Target: AMP-binding enzyme C-terminal domain-containing protein from Mycolicibacterium hodleri.

Target sequence: MSPAEVENALLTCDGVAEVAVVGVPDPKTGERSIAFVTASGPTAPTLADITSHLAGIGMAKPKWPEELRVVDAFPRTASGKVQKYQLRDTLQSRD

Starting nanobody, numbered sequentially: QVQLVESGGGSVQPGESLRLSCQASGRISSILVMAWYRQAPGKQRELVARITIYGTTRYGDSAWGRFTISRDNTRNTVYLQMTSLNVEDTAVYYCNGIIRGDDDGYYGQNYWGRGTQVTVSS

Predicted starting complex, target first:
């Protein structure tokens, strides 16, 4: 699964400002994907909002993120690049 | 690096039409979203119109059924057709794009143009 394909699709979703899709190990399926987003307005998107968007543009269901995390800001390098490893680290602390 | 340049602004009388253009240039891999925002003196910047790479459009809360956004992917250009203009449409109109460059980053970045003035006065 290509995170960039899903990220590009979610950047076109109303209410979504920034996107990072990360994969994590899953005991049952091998890997699961999680979308981190920041909201573009006062109302944050829900998992149902983003999956309805992906369905509407014809993305196959196996590509859809299985979880959504709405955050206030992404961790970034000085050049502005999103640091996905820090986002992924927040997931491991939730076991 | 990506640059957005607006054109087509100017002064018109109420009821007239204008067509704004915004061309993206530079090291572009894909243009995910193009949008027009406007800001009148003393007001906050507001969305006017938005179009995605999939062709999906959205118009701002002040959309009066008078404006139409479109894009020409062969020229990396987005247009805003404005009709039935009134004095409340007077503002600087800014082009915005969520654009992926052709470097090793896959995340779309926001880019803004310098704006083009639209003035509607009798």
């Amino acid at each position: 699964m290509s995170p960039a394909e899903v990220e590009n699709a979610l950047l076109t979703c109303d209410g979504v400002a920034e996107v990072a899709v990360v994969g994590v190990p899953d005991p049952k399926t091998g890997e699961r994907s999680i979308a981190f987003v920041t909201a573009s307005g006062p109302t944050a998107p829900t998992l149902a909002d983003i999956t309805s968007h992906l369905a509407g543009i014809g993305m196959a269901k196996p590509k859809w993120p299985e979880e959504l995390r709405v955050v206030d800001a992404f961790p970034r390098t000085a050049s502005g690049k999103v640091q996905k490893y820090q986002l992924r680290d927040t997931l491991q602390s939730r076991d | 690096q990506v640059q957005l340049v607006e054109s087509g602004g100017g002064s018109v009388q109420p009821g007239e039409s204008l067509r704004l253009s915004c061309q993206a240039s530079g090291r572009i891999s894909s243009i995910l979203v193009m949008a027009w925002y406007r800001q009148a003196p003393g007001k906050q910047r507001e969305l006017v119109a938005r179009i995605t790479i999939y062709g999906t459009t959205r118009y701002g809360d002040s959309a009066w059924g008078r404006f139409t956004i479109s894009r020409d992917n062969t020229r990396n250009t987005v247009y805003l057709q404005m009709t039935s203009l009134n004095v409340e449409d007077t503002a600087v109109y800014y082009c915005n794009g969520i654009i992926r460059g052709d470097d090793d980053g896959y995340y779309g970045q926001n880019y803004w143009g310098r704006g083009t003035q639209v003035t509607v006065s009798s």

All structures and outcomes here were predicted by computation, and none was tested experimentally.

## Candidate 1: T52L

The first swap replaced Thr52 in the binder's CDR2 with leucine. The starting design had no reliable pose, so the threonine had no assignable contacts.

Predicted binding improved, and this candidate became the reference, the best design so far and the base for further swaps. Leu52 rested against Thr12 on a target helix. A longer, nonpolar side chain could cover that threonine's methyl group, which may have helped the nanobody settle on one site.

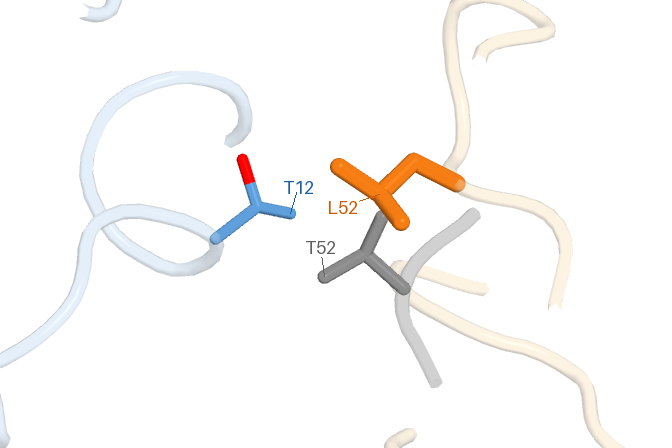
T52L beside target Thr12, with the old side chain in gray, the new one in orange and target residues in blue. Here and below, any dashes link polar atoms that lie close in one sampled model; the description keeps to bonds found in a majority of the models.

## Candidate 2: Y107Q

Tyr107 in the binder's CDR3, which only grazed the target's Leu11, Ala17 and Glu18, was changed to glutamine.

The calculation disfavored the swap, and the reference stood. No dependable pose emerged. Such light contacts do not readily explain the loss, though the ring may have helped shape the loop.

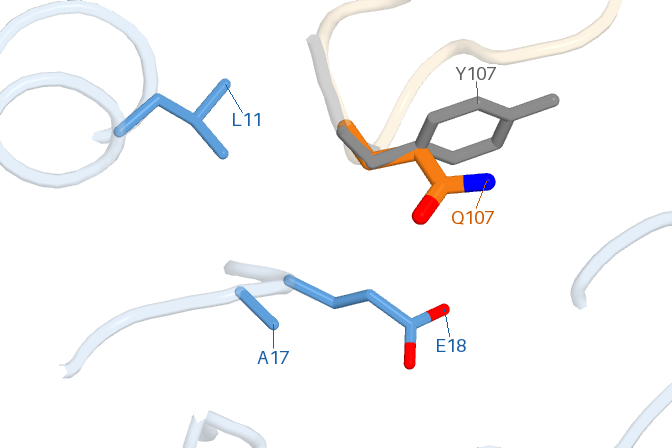
Y107Q with target Leu11, Ala17 and Glu18.

## Candidate 3: Y106P

This candidate put proline in place of the binder's Tyr106. The tyrosine lay against the target's Glu7, Val19, Ala20, Val82 and Lys84, and formed a backbone-to-backbone hydrogen bond with Val19, a strand residue.

Predicted binding was greatly reduced, and the swap was dropped. The model could no longer place the binder with confidence. Proline is much smaller than tyrosine and restricts the backbone, so it probably could not fill the same broad patch.

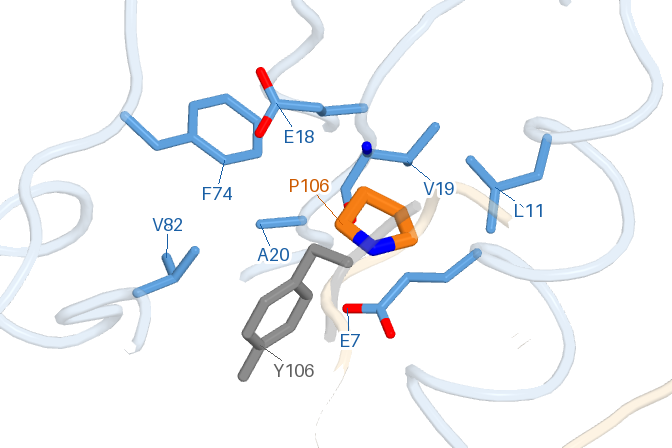
Y106P overlaid on the reference pose, with target residues including Glu7, Val19, Ala20 and Val82.

## Candidate 4: G108V

Further along CDR3, the binder's Gly108 brushed the target's Leu11. It was swapped for valine.

This was strongly disfavored by the calculation and was not kept. The pose became uncertain. A branched side chain may have crowded Leu11, or the loop may need a backbone shape that glycine adopts more easily.

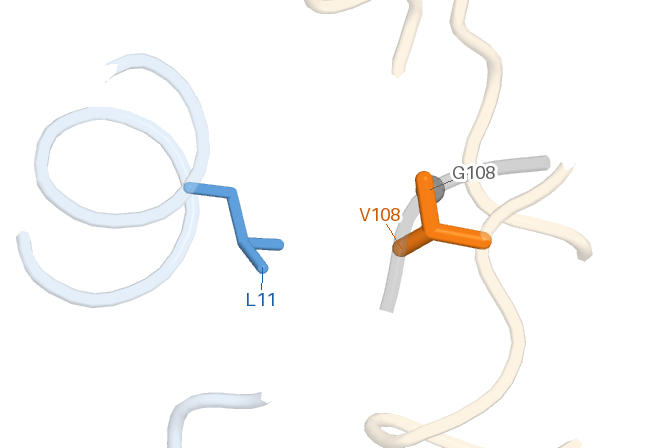
G108V overlaid on the reference pose, next to target Leu11.

## Candidate 5: L52I and Y106S

Two binder swaps came together here. Leu52, lying against target Thr12, became isoleucine, and Tyr106, spanning the patch around target Val19, became serine.

The pair reduced predicted binding, so the reference stayed. Ile52 still met Thr12. Ser106 preserved the backbone bond to Val19, touched target Phe74 and hydrogen bonded to target Arg76, but lacked the tyrosine's wider packing. Losing the ring is a plausible cause, although neither swap was tested alone.

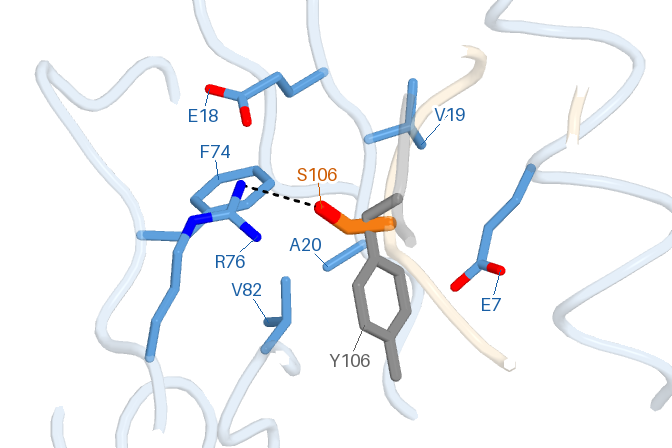
Y106S with target residues including Val19, Phe74 and Arg76.

## Candidate 6: Y54M

In CDR2, the binder's Tyr54 hydrogen bonded to the backbone of target Glu5 and leaned on target Ala9 and Ile57. Methionine took its place.

A large reduction in predicted binding followed, and the tyrosine was retained. The candidate had no trustworthy pose. Methionine is hydrophobic but has neither a flat ring nor a hydroxyl, suggesting that nonpolar bulk alone was insufficient here.

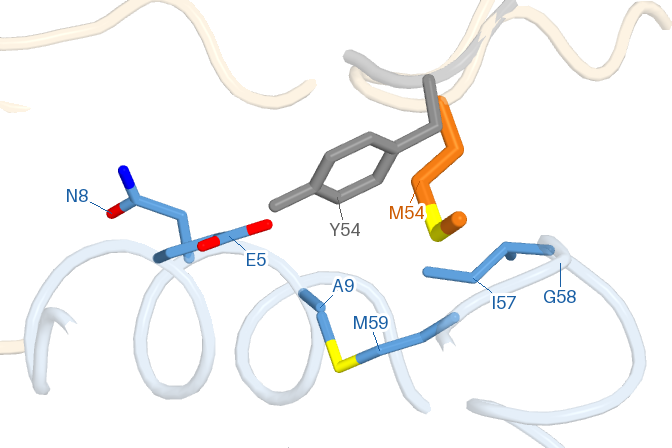
Y54M overlaid on the reference pose, with target residues including Glu5, Ala9 and Ile57.

## Candidate 7: R100T

The binder's Arg100, in CDR3, formed a salt bridge with target Glu7 and a hydrogen bond with target Asn8. This candidate carried threonine instead.

The calculation heavily disfavored it, leaving the reference in place. No clear binding arrangement was found. Short and neutral, threonine cannot form the salt bridge and probably could not reach these helix residues.

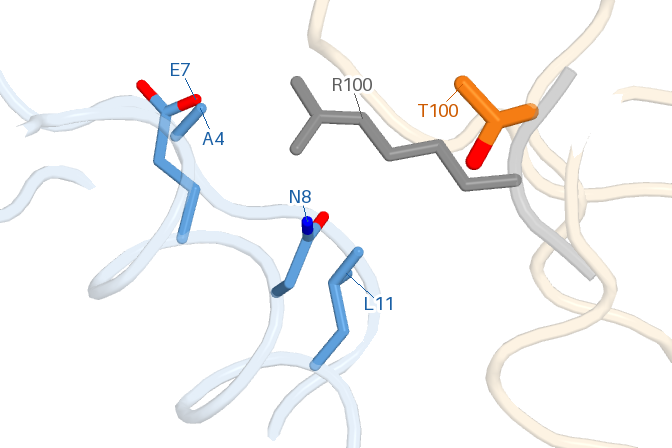
R100T with target Ala4, Glu7, Asn8 and Leu11.

## Candidate 8: I53Y and Y106L

The binder's Ile53, a CDR2 residue in faint contact with target Asn8, became tyrosine. Alongside it, Tyr106 on the target's Val19 patch became leucine.

Predicted binding was sharply reduced, and both swaps were discarded. The model did not settle on a pose. Leucine may have been a poor substitute for the ring, or the new tyrosine may have been too bulky; the result could not separate the two.

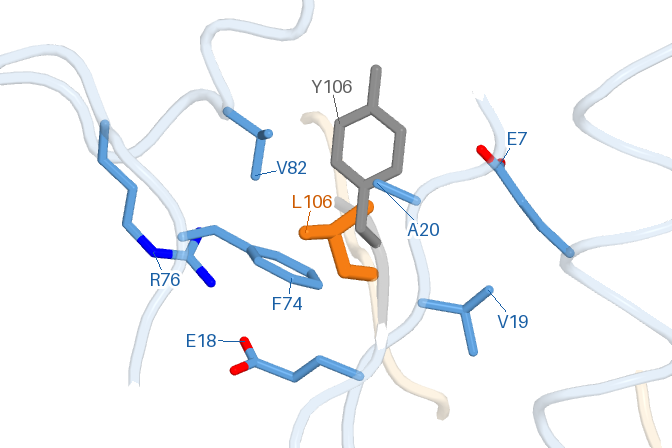
Y106L with target residues including Glu7, Val19, Ala20 and Val82.

## Candidate 9: V33I

Val33 in the binder's CDR1 just reached target Thr12. Swapping it for isoleucine added one carbon.

Predicted binding was essentially unchanged, and the reference kept its valine. Ile33 made fuller contact with Thr12, but that small gain in packing apparently counted for little by itself.

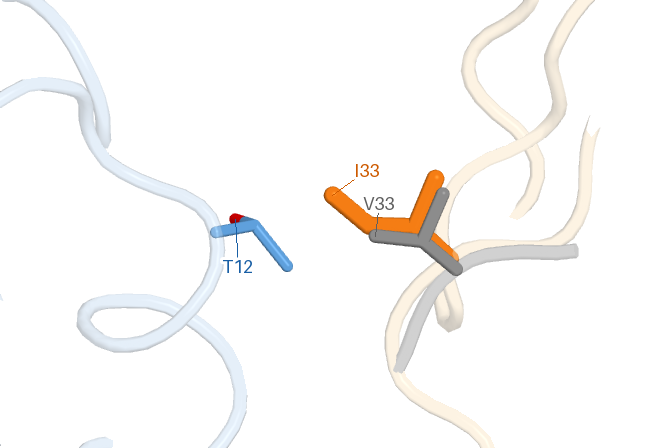
V33I beside target Thr12.

## Candidate 10: S30N

Also in CDR1, the binder's Ser30 hydrogen bonded to target Asn8. It was replaced with asparagine.

The calculation favored this candidate, which became the new reference. Asn30 kept the hydrogen bond and also packed against Asn8, probably helped by its larger amide side chain. Elsewhere, binder Val33 gained packing with target Thr12 while binder Tyr54 lost it with target Ile57, so a small shift of the whole interface may have contributed.

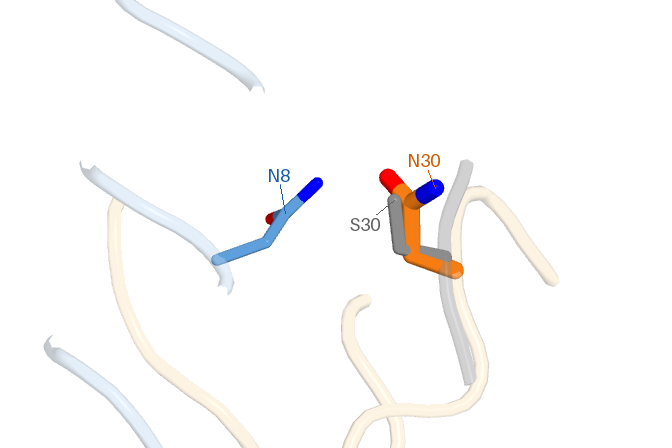
S30N beside target Asn8.

## Candidate 11: V33I and I98K

The binder's Val33, now resting on target Thr12, was again changed to isoleucine. In addition, Ile98 in CDR3, which had no consistent target contact, became lysine.

Together they improved predicted binding, and both were carried into the new reference. Ile33 stayed on Thr12, and Lys98 hydrogen bonded to the backbone of target Leu11. Lysine's long, positively charged side chain suits an exposed carbonyl near the end of a helix.

Other contacts moved too. Binder Tyr54 bonded to the backbone of target Ala9 and regained Ile57, and binder Arg58 formed a salt bridge with target Asp14. The binder's Asn30 and Ile53 lost contact with target Asn8. The earlier neutral result for V33I points toward the lysine, but it came from a different reference, and the swaps may have worked jointly.

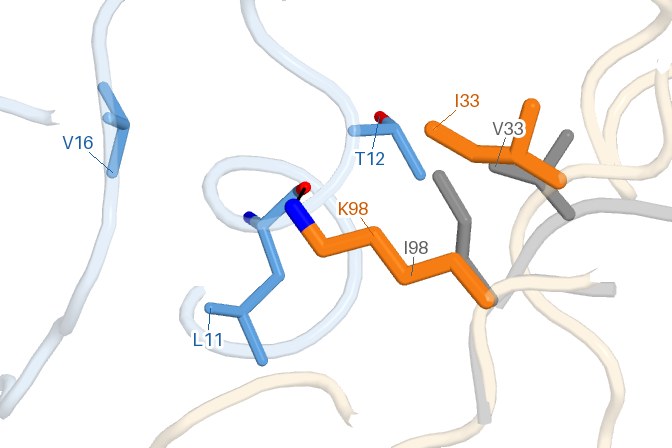
V33I and I98K with target Leu11, Thr12 and Val16.

## Candidate 12: I53V and Y106P

Binder Ile53, by now without a stable target contact, was shortened to valine. Tyr106, still covering the target's Val19 patch, became proline.

The combination was strongly disfavored by the calculation and set aside. Val53 likewise made no lasting contact. Pro106 kept a backbone bond to Val19, but its packing shrank to target Phe74 and Val82. New contacts joined binder Arg50 to target Asp14, Lys98 to the target's Val16 backbone, and Tyr107 to target Glu18. They did not compensate for what was lost, most likely the ring's packing, though I53V may have contributed.

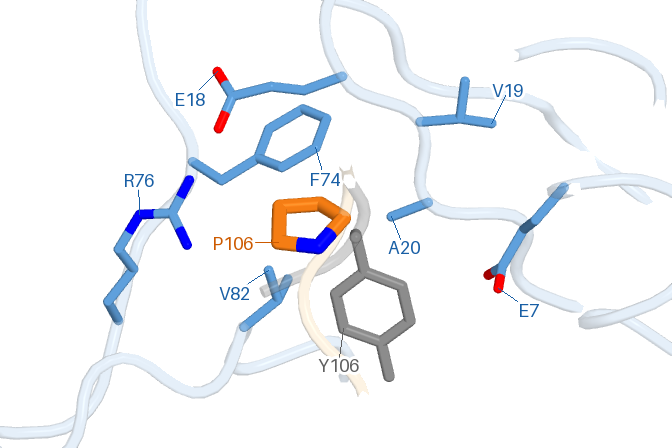
Y106P with target residues including Val19, Phe74 and Val82.

## Candidate 13: I33L and Y54N

Leucine replaced the binder's Ile33, which sat against target Thr12. Asparagine replaced its Tyr54, which bonded to the target's Ala9 backbone and packed against Ala9 and Ile57.

Predicted binding was much reduced, and neither swap was kept. Leu33 did not hold on to Thr12, Asn54 only skimmed Ile57, and binder Arg100 lost its packing with target Leu11. Different branching at position 33 and shorter reach at position 54 could each have loosened the fit along the helix.

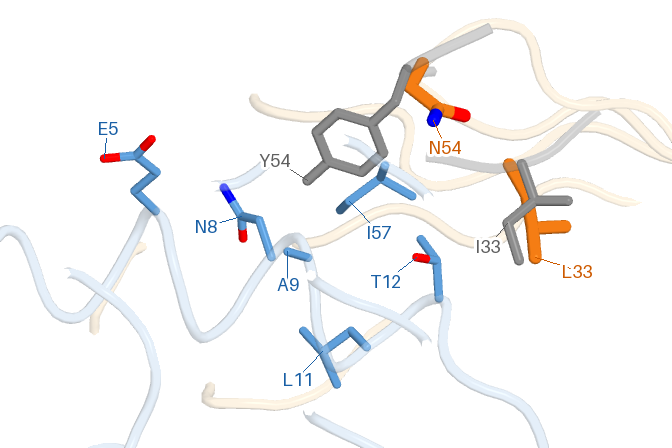
I33L and Y54N with target residues including Ala9, Thr12 and Ile57.

## Candidate 14: Y106P

Proline was next tried alone in the current reference, replacing the binder's Tyr106 with its broad packing and backbone bond to target Val19.

The swap greatly reduced predicted binding and was rejected. Pro106 made no persistent target contact. Binder Arg50 gained a salt bridge with target Asp14, but binder Asp104 lost its own with target Lys81. This suggested that Tyr106 also anchored the neighboring stretch of CDR3.

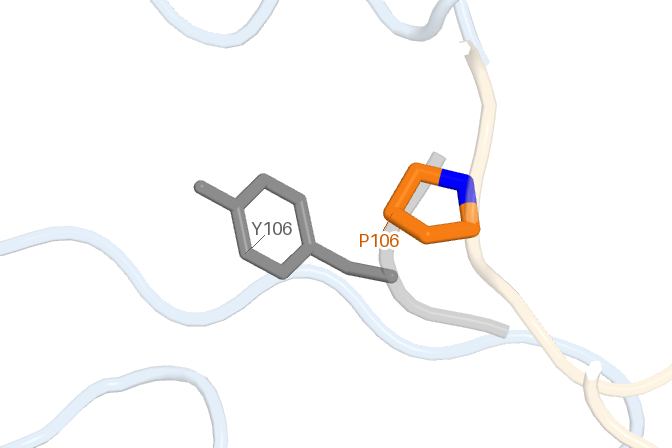
Y106P with the earlier binder overlaid on the new pose, where no target residue is near enough to be drawn.

## Candidate 15: K98A

The binder's Lys98, hydrogen bonded to the backbone of target Leu11, was trimmed to alanine.

The calculation strongly disfavored the change, so the lysine stayed. No convincing pose remained. This single swap supported an important role for Lys98, although it removed length, charge and hydrogen bonding all at once.

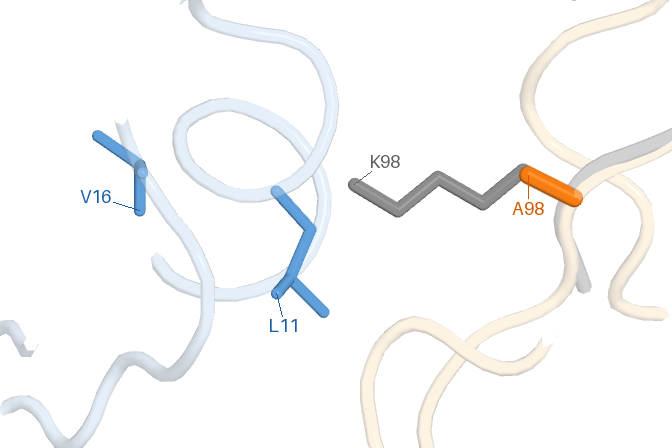
K98A overlaid on the reference pose, with target Leu11 and Val16.

## Candidate 16: Y54K

Lysine was substituted for the binder's Tyr54, which lay against target Ala9 and Ile57 and bonded to the Ala9 backbone.

Predicted binding was reduced by a wide margin, and the reference held. The binder could not be placed reliably. Lysine can donate hydrogen bonds, but a flexible, charged chain probably suited this nonpolar patch poorly. Like methionine and asparagine, it lacked the ring.

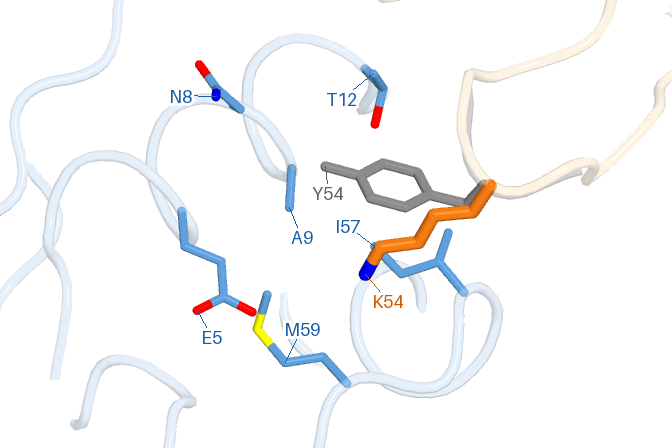
Y54K overlaid on the reference pose, with target residues including Ala9, Ile57 and Met59.

## The resulting design and what the target wants

The best design overall was candidate 11, carrying S30N, V33I, T52L and I98K. Its predicted binding was greatly improved over the start, although the modelled interface was only moderately confident.

Final sequence: QVQLVESGGGSVQPGESLRLSCQASGRISNILIMAWYRQAPGKQRELVARILIYGTTRYGDSAWGRFTISRDNTRNTVYLQMTSLNVEDTAVYYCNGKIRGDDDGYYGQNYWGRGTQVTVSS

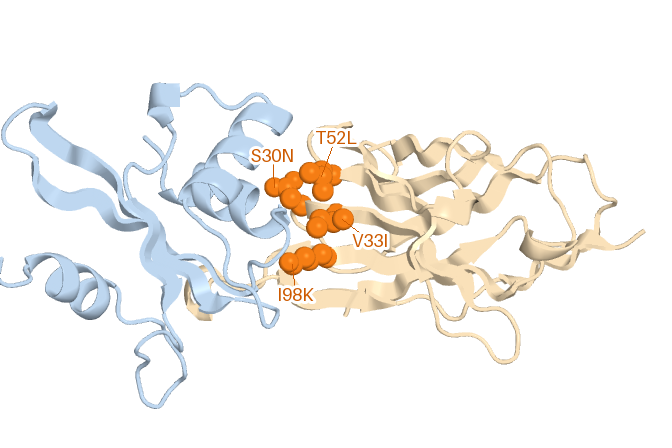
The whole final complex, with the target in pale blue, the binder in pale orange and side chains that differ from the start as orange spheres.

The predictions favored a binder that covered the target helix from Glu7 to Thr12 and extended CDR3 onto the strand at Val19. The binder's tyrosines were central: Tyr106 spread over target Glu7, Val19, Ala20, Val82 and Lys84, while Tyr54 packed on target Ala9 and Ile57 and bonded to the helix backbone. Both positions appeared to need a broad aromatic side chain, though no other ring was tried.

Long, positively charged side chains were favored at binder positions 98 and 100, with lysine reaching the target's Leu11 backbone and arginine engaging its Glu7 and Asn8. Aliphatic residues completed the helix contact, with binder Leu32 on target Asn8 and Leu11, and Ile33 and Leu52 on Thr12. Salt bridges from binder Arg58 to target Asp14 and from binder Asp104 to target Lys81 were modelled but never probed by swaps at those positions. Asn30 helped when introduced, but its contacts did not persist.

The calculation argued against removing either ring, especially for proline at position 106, and against shortening Lys98 or Arg100. It also favored leaving the binder's Tyr107 and Gly108 alone, even though both only lightly touched the target.